# Side-chain replacements in a minibinder against Carrier domain-containing protein

The target was Carrier domain-containing protein.

Target sequence: MARSEHVEGEVTLTIPQSALLEQLITKKLCEVFNRTVEVGSETDLRDEGLDSLKMIALIVSIEVEFDIQIDDDDLLIDNFSSIKKIAILLSGKYGEQ

Starting binder sequence: SFAKAREKVSLEEIRGIILRVIDRFRKAAERDPELREVARFNEERVDRVRYGGDKDIERYLEELRREHPPLYRVLMVIFSQ

Here is the predicted structure of the unmutated complex.
């Protein structure tokens, strides 16, 4: 435990600050929806067309991006119903300050 | 496209990502009836993905593109990174 060197060689594996994280989430939403999704961070994504299939697709994209595994218990559409909720989940439970 | 993805990513990496997706849908479908059709689609094809070669995985992706386009699109973006 004495060495703190990072084997990955970059810092992109760290979940970023909330504002930057929300931009990344928006980018992934655009990819999943195959259209521009520029909405407020509290906008209900279900009104934009988020369903369970798109939610899982988004989750996999996030897991690959950050090299994490989101717990099965967190796989609820209400947890992913807004950009802000997704950011809070990632930065809290799966992130570090 | 699959051909484009293979220029950047090995078959084994593509296989691993698809199998992770299949596992996610299997687990989520236990609690979400909306996902049971896509989970069934995947389970009927999982051996093809696990043990198949390039053409078997390409066929899975073509069938996915037709039946579940949003998932196909996300996979293509992931493979292009």
């Amino acid at each position: 435990m004495a060495r703190s060197e990072h084997v990955e060689g970059e810092v992109t594996l760290t979940i970023p600050q909330s504002a930057l994280l929300e931009q990344l989430i928006t980018k992934k939403l655009c990819e999943v929806f195959n259209r521009t999704v520029e909405v407020g961070s509290e906008t209900d994504l279900r009104d934009e067309g988020l369903d369970s299939l798109k939610m899982i697709a988004l989750i996999v994209s996030i897991e690959v991006e950050f090299d994490i595994q989101i717990d099965d218990d967190d796989l609820l559409i209400d947890n992913f119903s807004s950009i802000k909720k997704i950011a809070i989940l990632l930065s809290g439970k799966y992130g570090e300050q | 496209s699959f051909a484009k993805a293979r220029e950047k990513v090995s078959l084994e990496e593509i296989r691993g990502i698809i199998l992770r997706v299949i596992d996610r849908f299997r687990k989520a479908a236990e609690r979400d009836p909306e996902l049971r059709e896509v989970a069934r689609f995947n389970e009927e094809r999982v051996d093809r993905v696990r043990y198949g070669g390039d053409k078997d995985i390409e066929r899975y992706l073509e069938e996915l593109r037709r039946e579940h386009p949003p998932l196909y699109r996300v996979l293509m973006v992931i493979f292009s990174q």

However plausible, the structures and binding effects described here are predictions, not measurements.

## Phenylalanine in place of Arg20, serine in place of Leu35

Relative to the starting binder, which served as the reference, these replacements seemed to disfavor complex formation in the prediction. Binder Arg20 had only grazed target Glu63, Val64 and Ile68, while binder Leu35 had rested on target Ser52 and Leu53. No reliable pose emerged, and neither change could be blamed alone.

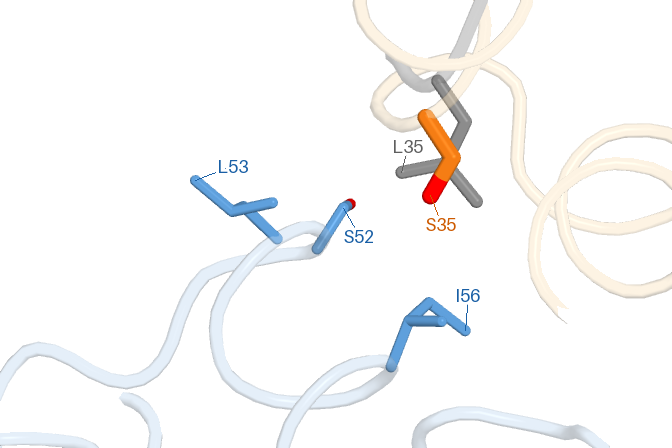
Serine in place of Leu35 near target Ser52 and Leu53, with the old side chain gray, the new orange and target residues blue. The close-ups each come from a single predicted structure, whose polar contacts are dashed; the discussion ignores those that don't recur across predictions.

## Serines in place of Arg24 and Arg73

As a result of these two serines, predicted affinity declined. From helix 2, binder Arg24 had formed salt bridges with target Glu63 and Asp72 and hydrogen-bonded to the Ile70 backbone. From helix 5, binder Arg73 had touched target Asn34. Serine was probably too short for those contacts, though the new pose was uncertain.

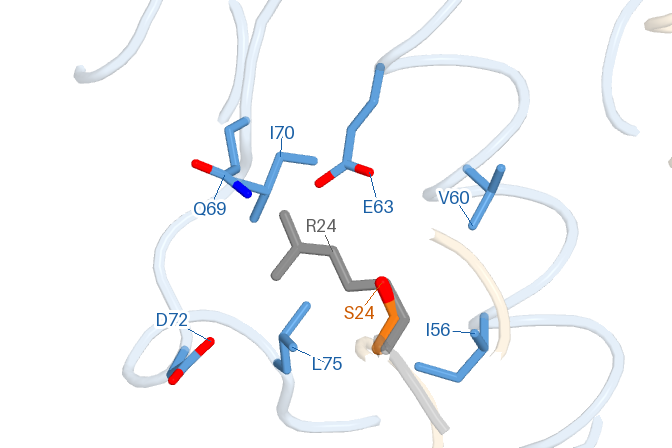
Serine in place of Arg24, near target Glu63, Ile70 and Asp72.

## Asparagine in place of Arg24

According to the prediction, this design bound worse than the reference. It could not be placed confidently, but asparagine presumably lacked the charge and reach to bridge the target's two carboxylates, and offered little nonpolar surface in return.

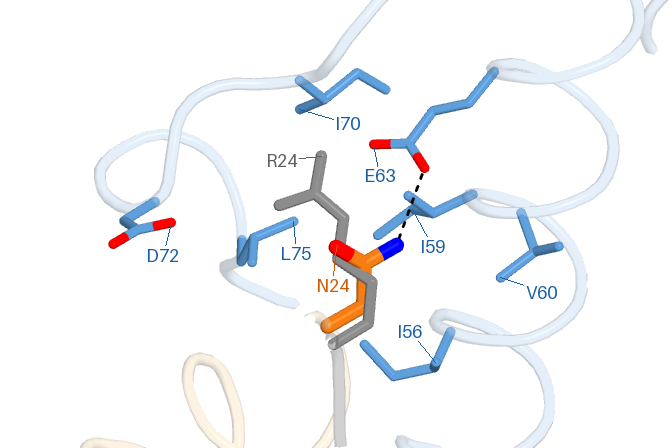
Asparagine in place of Arg24, near target Ile56, Glu63 and Asp72.

## Isoleucine in place of Arg24

When isoleucine went into this position, predicted affinity held, and the reference stood. The arginine's polar bonds gave way to packing against target Ile56, and binder Arg20 reached target Gln69. Hydrophobic contact could apparently stand in for the salt bridges.

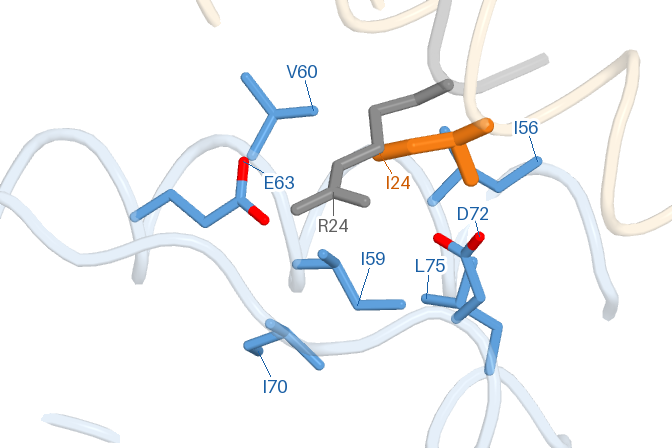
Isoleucine in place of Arg24, near target Ile56, Ile59 and Glu63.

## Valine in place of Ile78

Here valine kept computed binding steady and was not retained. Binder Ile78, in helix 5, had covered target Val60, Ser61 and Val64, whereas the shorter valine reached only Val64. Some of that packing therefore looked dispensable.

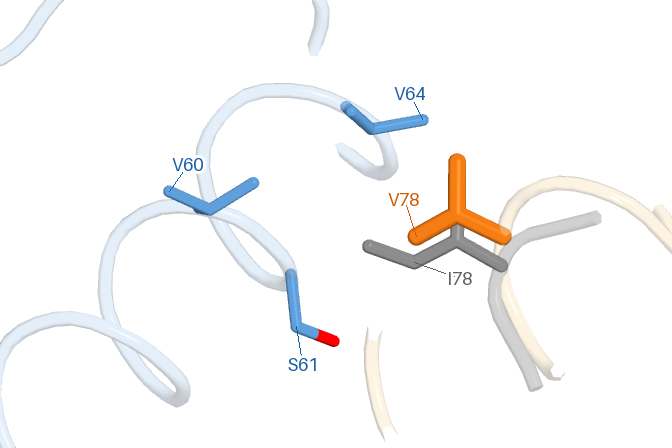
Valine in place of Ile78, near target Val60, Ser61 and Val64.

## Histidine in place of Val74

Relative to the reference, histidine was predicted to favor complex formation strongly, and this design became the reference. Like the valine, it sat in helix 5 against target Val32 and Ala57, so its partners alone did not explain the gain. Elsewhere, binder Ile17 met target Val64 and binder Arg20 settled onto target Val60 and Glu63, while some packing on target Leu53 disappeared. The ring may have seated the binder differently.

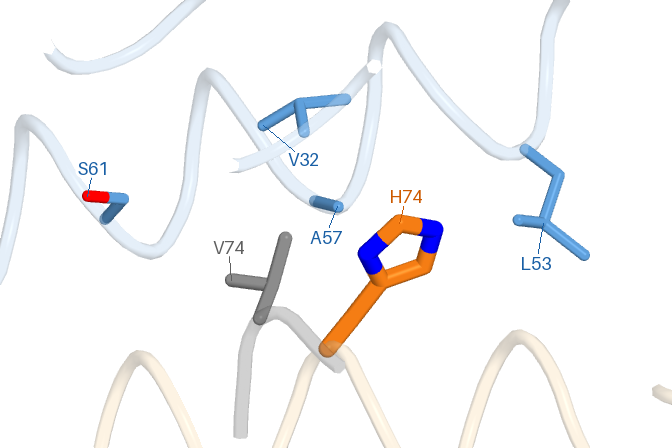
Histidine in place of Val74, near target Val32 and Ala57.

## Phenylalanine in place of Leu35

As a result of this replacement in helix 3, much predicted affinity was lost. Phenylalanine touched target Ser52 as leucine had, but binder Asp32 lost its hydrogen bond to that serine, and binder Arg73 and Val77 let go of target Glu31. The rigid ring may have fitted only at the expense of other contacts.

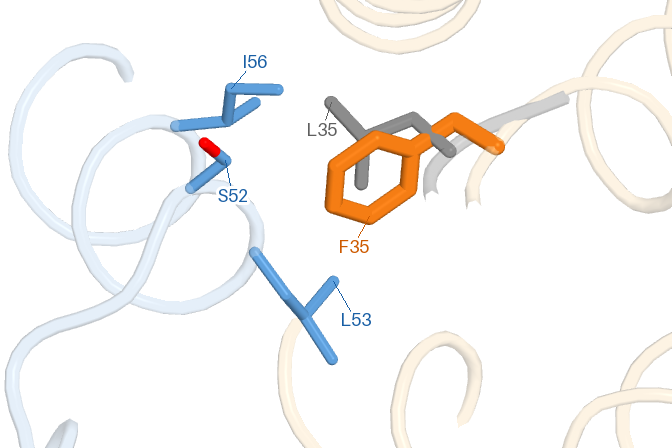
Phenylalanine in place of Leu35, near target Ser52 and Leu53.

## Phenylalanine in place of Arg20, histidine in place of Phe25

According to the prediction, this design bound far worse than the reference. Binder Arg20 had lain across target Val60 and paired with Glu63, and binder Phe25 had covered target Leu53 and Ile56. Losing the salt bridge or putting a polar ring on that greasy patch could each have hurt, but there was no dependable pose to inspect.

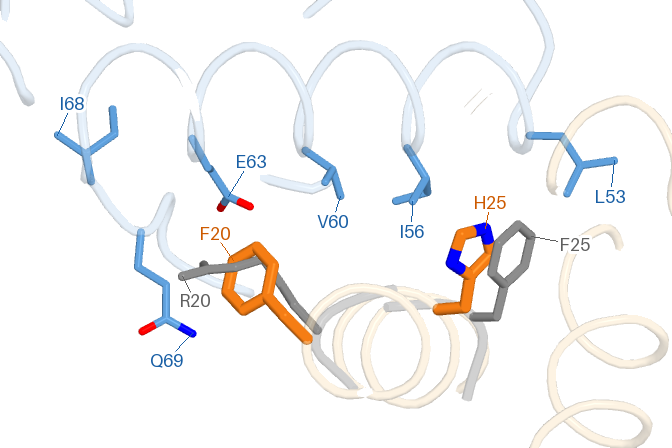
Phenylalanine in place of Arg20 and histidine in place of Phe25, near target Leu53, Ile56 and Glu63.

## Arginine in place of Lys27, phenylalanine in place of His74

When these went into the binder, predicted affinity fell sharply. Binder Lys27 had made a salt bridge with target Asp72, and binder His74 had nestled against target Val32 and Ala57. Since arginine preserves the charge, the larger, nonpolar phenylalanine was the likelier culprit, but the pose was unresolved and neither replacement was tried alone.

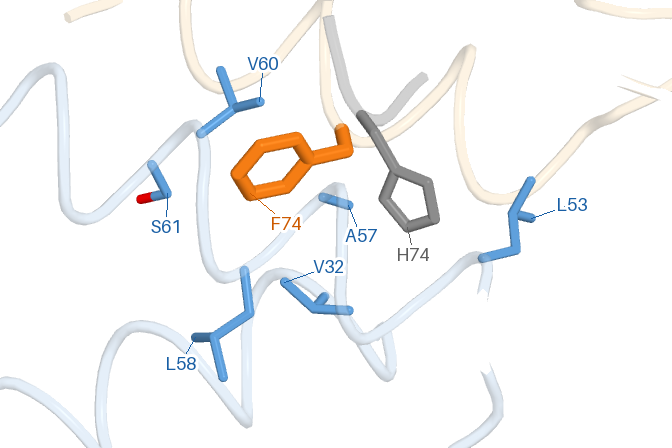
Phenylalanine in place of His74, near target Val32 and Ala57.

## Serine in place of Arg73

Here serine, on its own, lowered computed binding. In the reference, binder Arg73 hydrogen-bonded to the backbone of target Glu31 and Val32 and leaned on Asn34. Serine made no lasting contact, which suggested that the carbonyls at the end of this target helix called for a long donor.

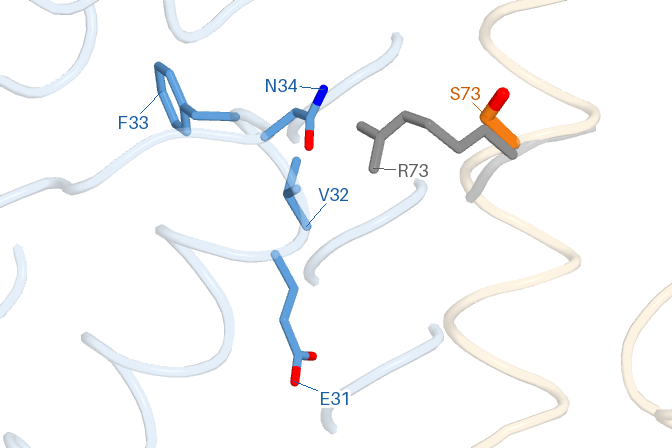
Serine in place of Arg73, near target Glu31, Val32 and Asn34.

## Methionine in place of Leu35

Relative to the reference, methionine seemed to leave modelled complex formation unaffected, so leucine stayed. Both lay against target Ser52. A flexible chain could probably adapt to a space that had not suited phenylalanine.

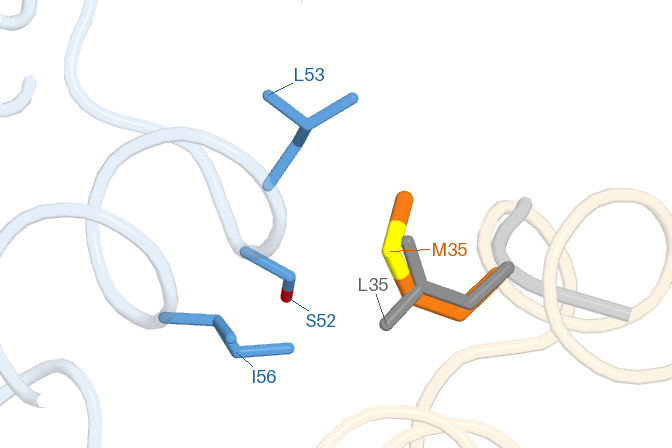
Methionine in place of Leu35, near target Ser52 and Leu53.

## Phenylalanine in place of Arg24

As a result of this replacement, predicted affinity dropped steeply. The ring touched target Ile56, Ile59, Val60, Glu63 and Leu75, but the arginine's polar bonds were gone, the pose shifted, and binder Arg20 lost its packing on target Val60 and Glu63. Since isoleucine had been tolerated, albeit in an earlier reference, ring bulk seemed a likelier cause than lost charge.

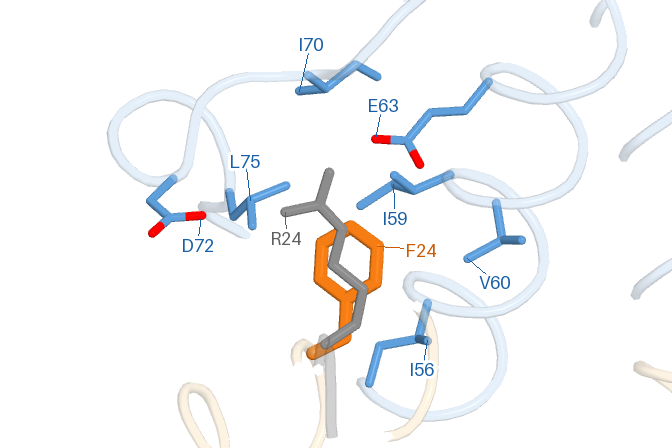
Phenylalanine in place of Arg24, near target Ile56, Val60 and Leu75.

## Methionine in place of Gln81

According to the prediction, this design bound far worse than the reference. The binder's terminal Gln81 had hydrogen-bonded to target Lys28 and to both the side chain and backbone of Ser61. Methionine, similar in length but without the amide, merely brushed them, and binder Ile17 and Ile78 also lost contacts. Those hydrogen bonds probably anchored the end of the chain.

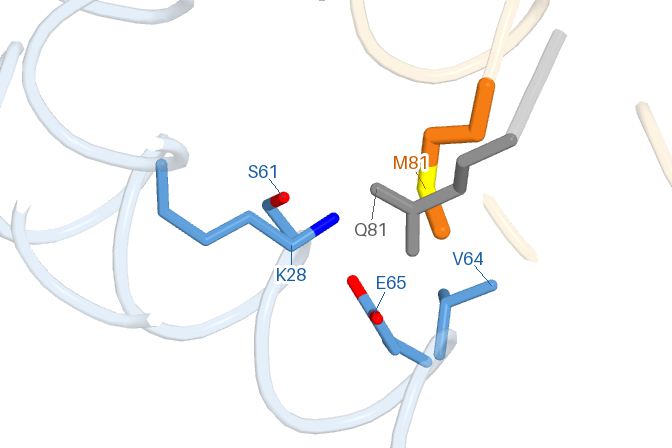
Methionine in place of Gln81, near target Lys28 and Ser61.

## Glutamate in place of Pro70

When glutamate went into this helix 5 position, predicted affinity rose greatly, and the design became the reference, with His74 retained. Proline had scarcely reached target Leu53. Glutamate packed against it and formed a salt bridge with target Lys54, apparently outweighing any repulsion from nearby target Asp51.

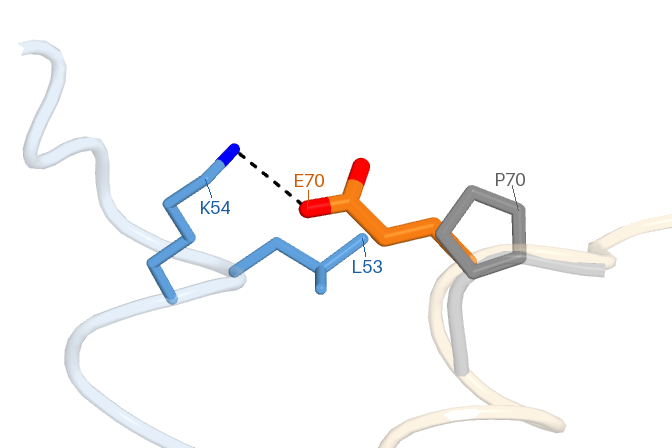
Glutamate in place of Pro70, near target Leu53 and Lys54.

## Asparagine in place of Lys27

Here asparagine kept predicted binding steady and was not carried forward. The lysine's salt bridge with target Asp72 became a hydrogen bond, and the packing remained, so a neutral donor seemed sufficient.

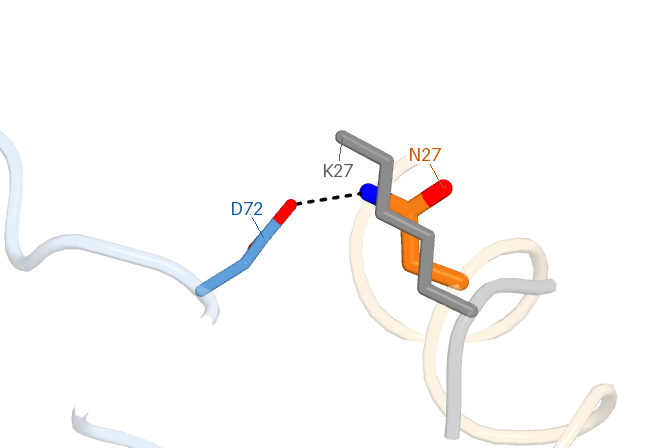
Asparagine in place of Lys27, near target Asp72.

## Leucine in place of Arg24, valine in place of Phe25

Relative to the reference, this pair was predicted to favor complex formation, and both replacements were carried forward. Each new side chain rested on target Ile56. Position 24 gave up its polar bonds and its contact with target Leu75, and position 25 left target Leu53, which binder Leu71 now touched. Binder Arg20 traded some earlier contacts to take over the hydrogen bond to the target Ile70 backbone. The smaller side chains may have allowed this reorganization, though neither could be credited alone.

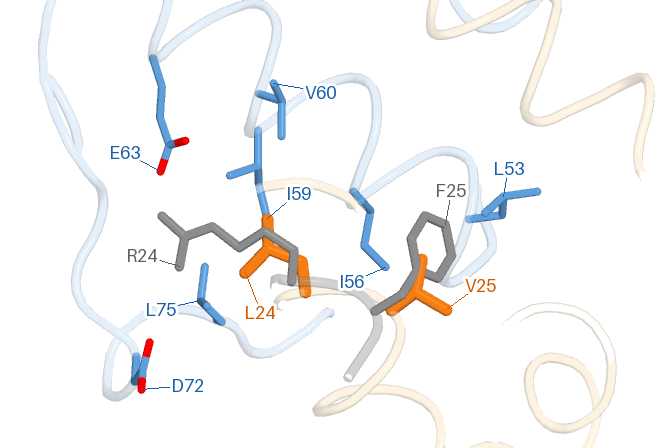
Leucine in place of Arg24 and valine in place of Phe25, near target Leu53, Ile56 and Leu75.

## Asparagine in place of Val77, threonine in place of Ile78

As a result of these replacements, predicted affinity was neither gained nor lost, and the reference stood. Asparagine only skimmed target Glu31, where valine had packed, and threonine met target Val64 instead of Val60 and Ser61. Binder Leu24 also gained contact with target Leu75. This stretch of helix 5 appeared forgiving.

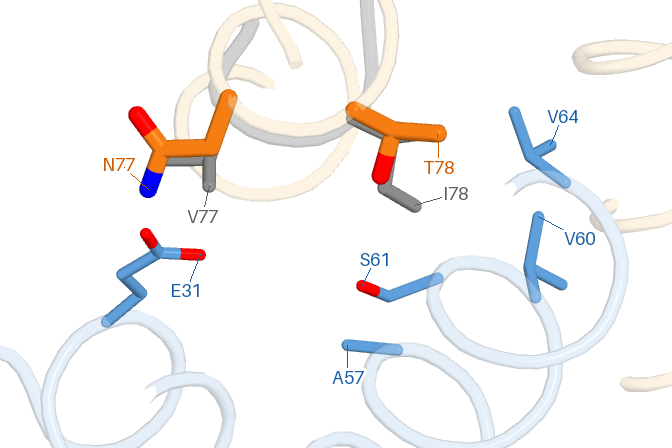
Asparagine in place of Val77 and threonine in place of Ile78, near target Glu31, Val60 and Val64.

## The design with Leu24, Val25, Glu70 and His74

The best design overall carried these four replacements. It had a confidently modelled interface and was predicted to bind far better than the start.

Final sequence: SFAKAREKVSLEEIRGIILRVIDLVRKAAERDPELREVARFNEERVDRVRYGGDKDIERYLEELRREHPELYRHLMVIFSQ

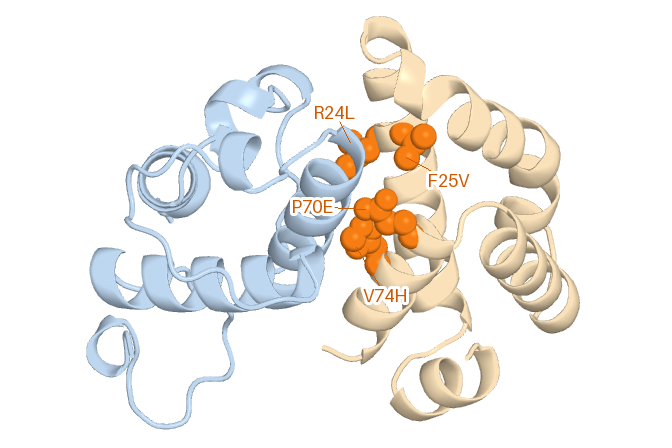
The whole final complex, with the target pale blue, the binder pale orange and side chains differing from the start as orange spheres.

## What this target wants from a binder

The predictions favored compact aliphatic side chains along helix 2, with binder Ile17, Val21, Leu24 and Val25 covering the target's hydrophobic ridge of Ile56, Val60 and Val64. At binder position 74, against target Val32 and Ala57, they strongly preferred histidine to valine.

Around that core, they favored polar side chains with reach: binder Glu70 for target Lys54, binder Arg73 for the backbone of target Glu31 and Val32, and binder Gln81 for target Lys28 and Ser61. Binder Arg20 paired with target Glu63, although its contribution was never isolated. Binder positions 27, 77 and 78 tolerated the replacements tried, and 35 accepted leucine or methionine.

The predictions argued against phenylalanine at binder position 24 or 35, a short polar residue at 24 or 73, and losing the amide at 81.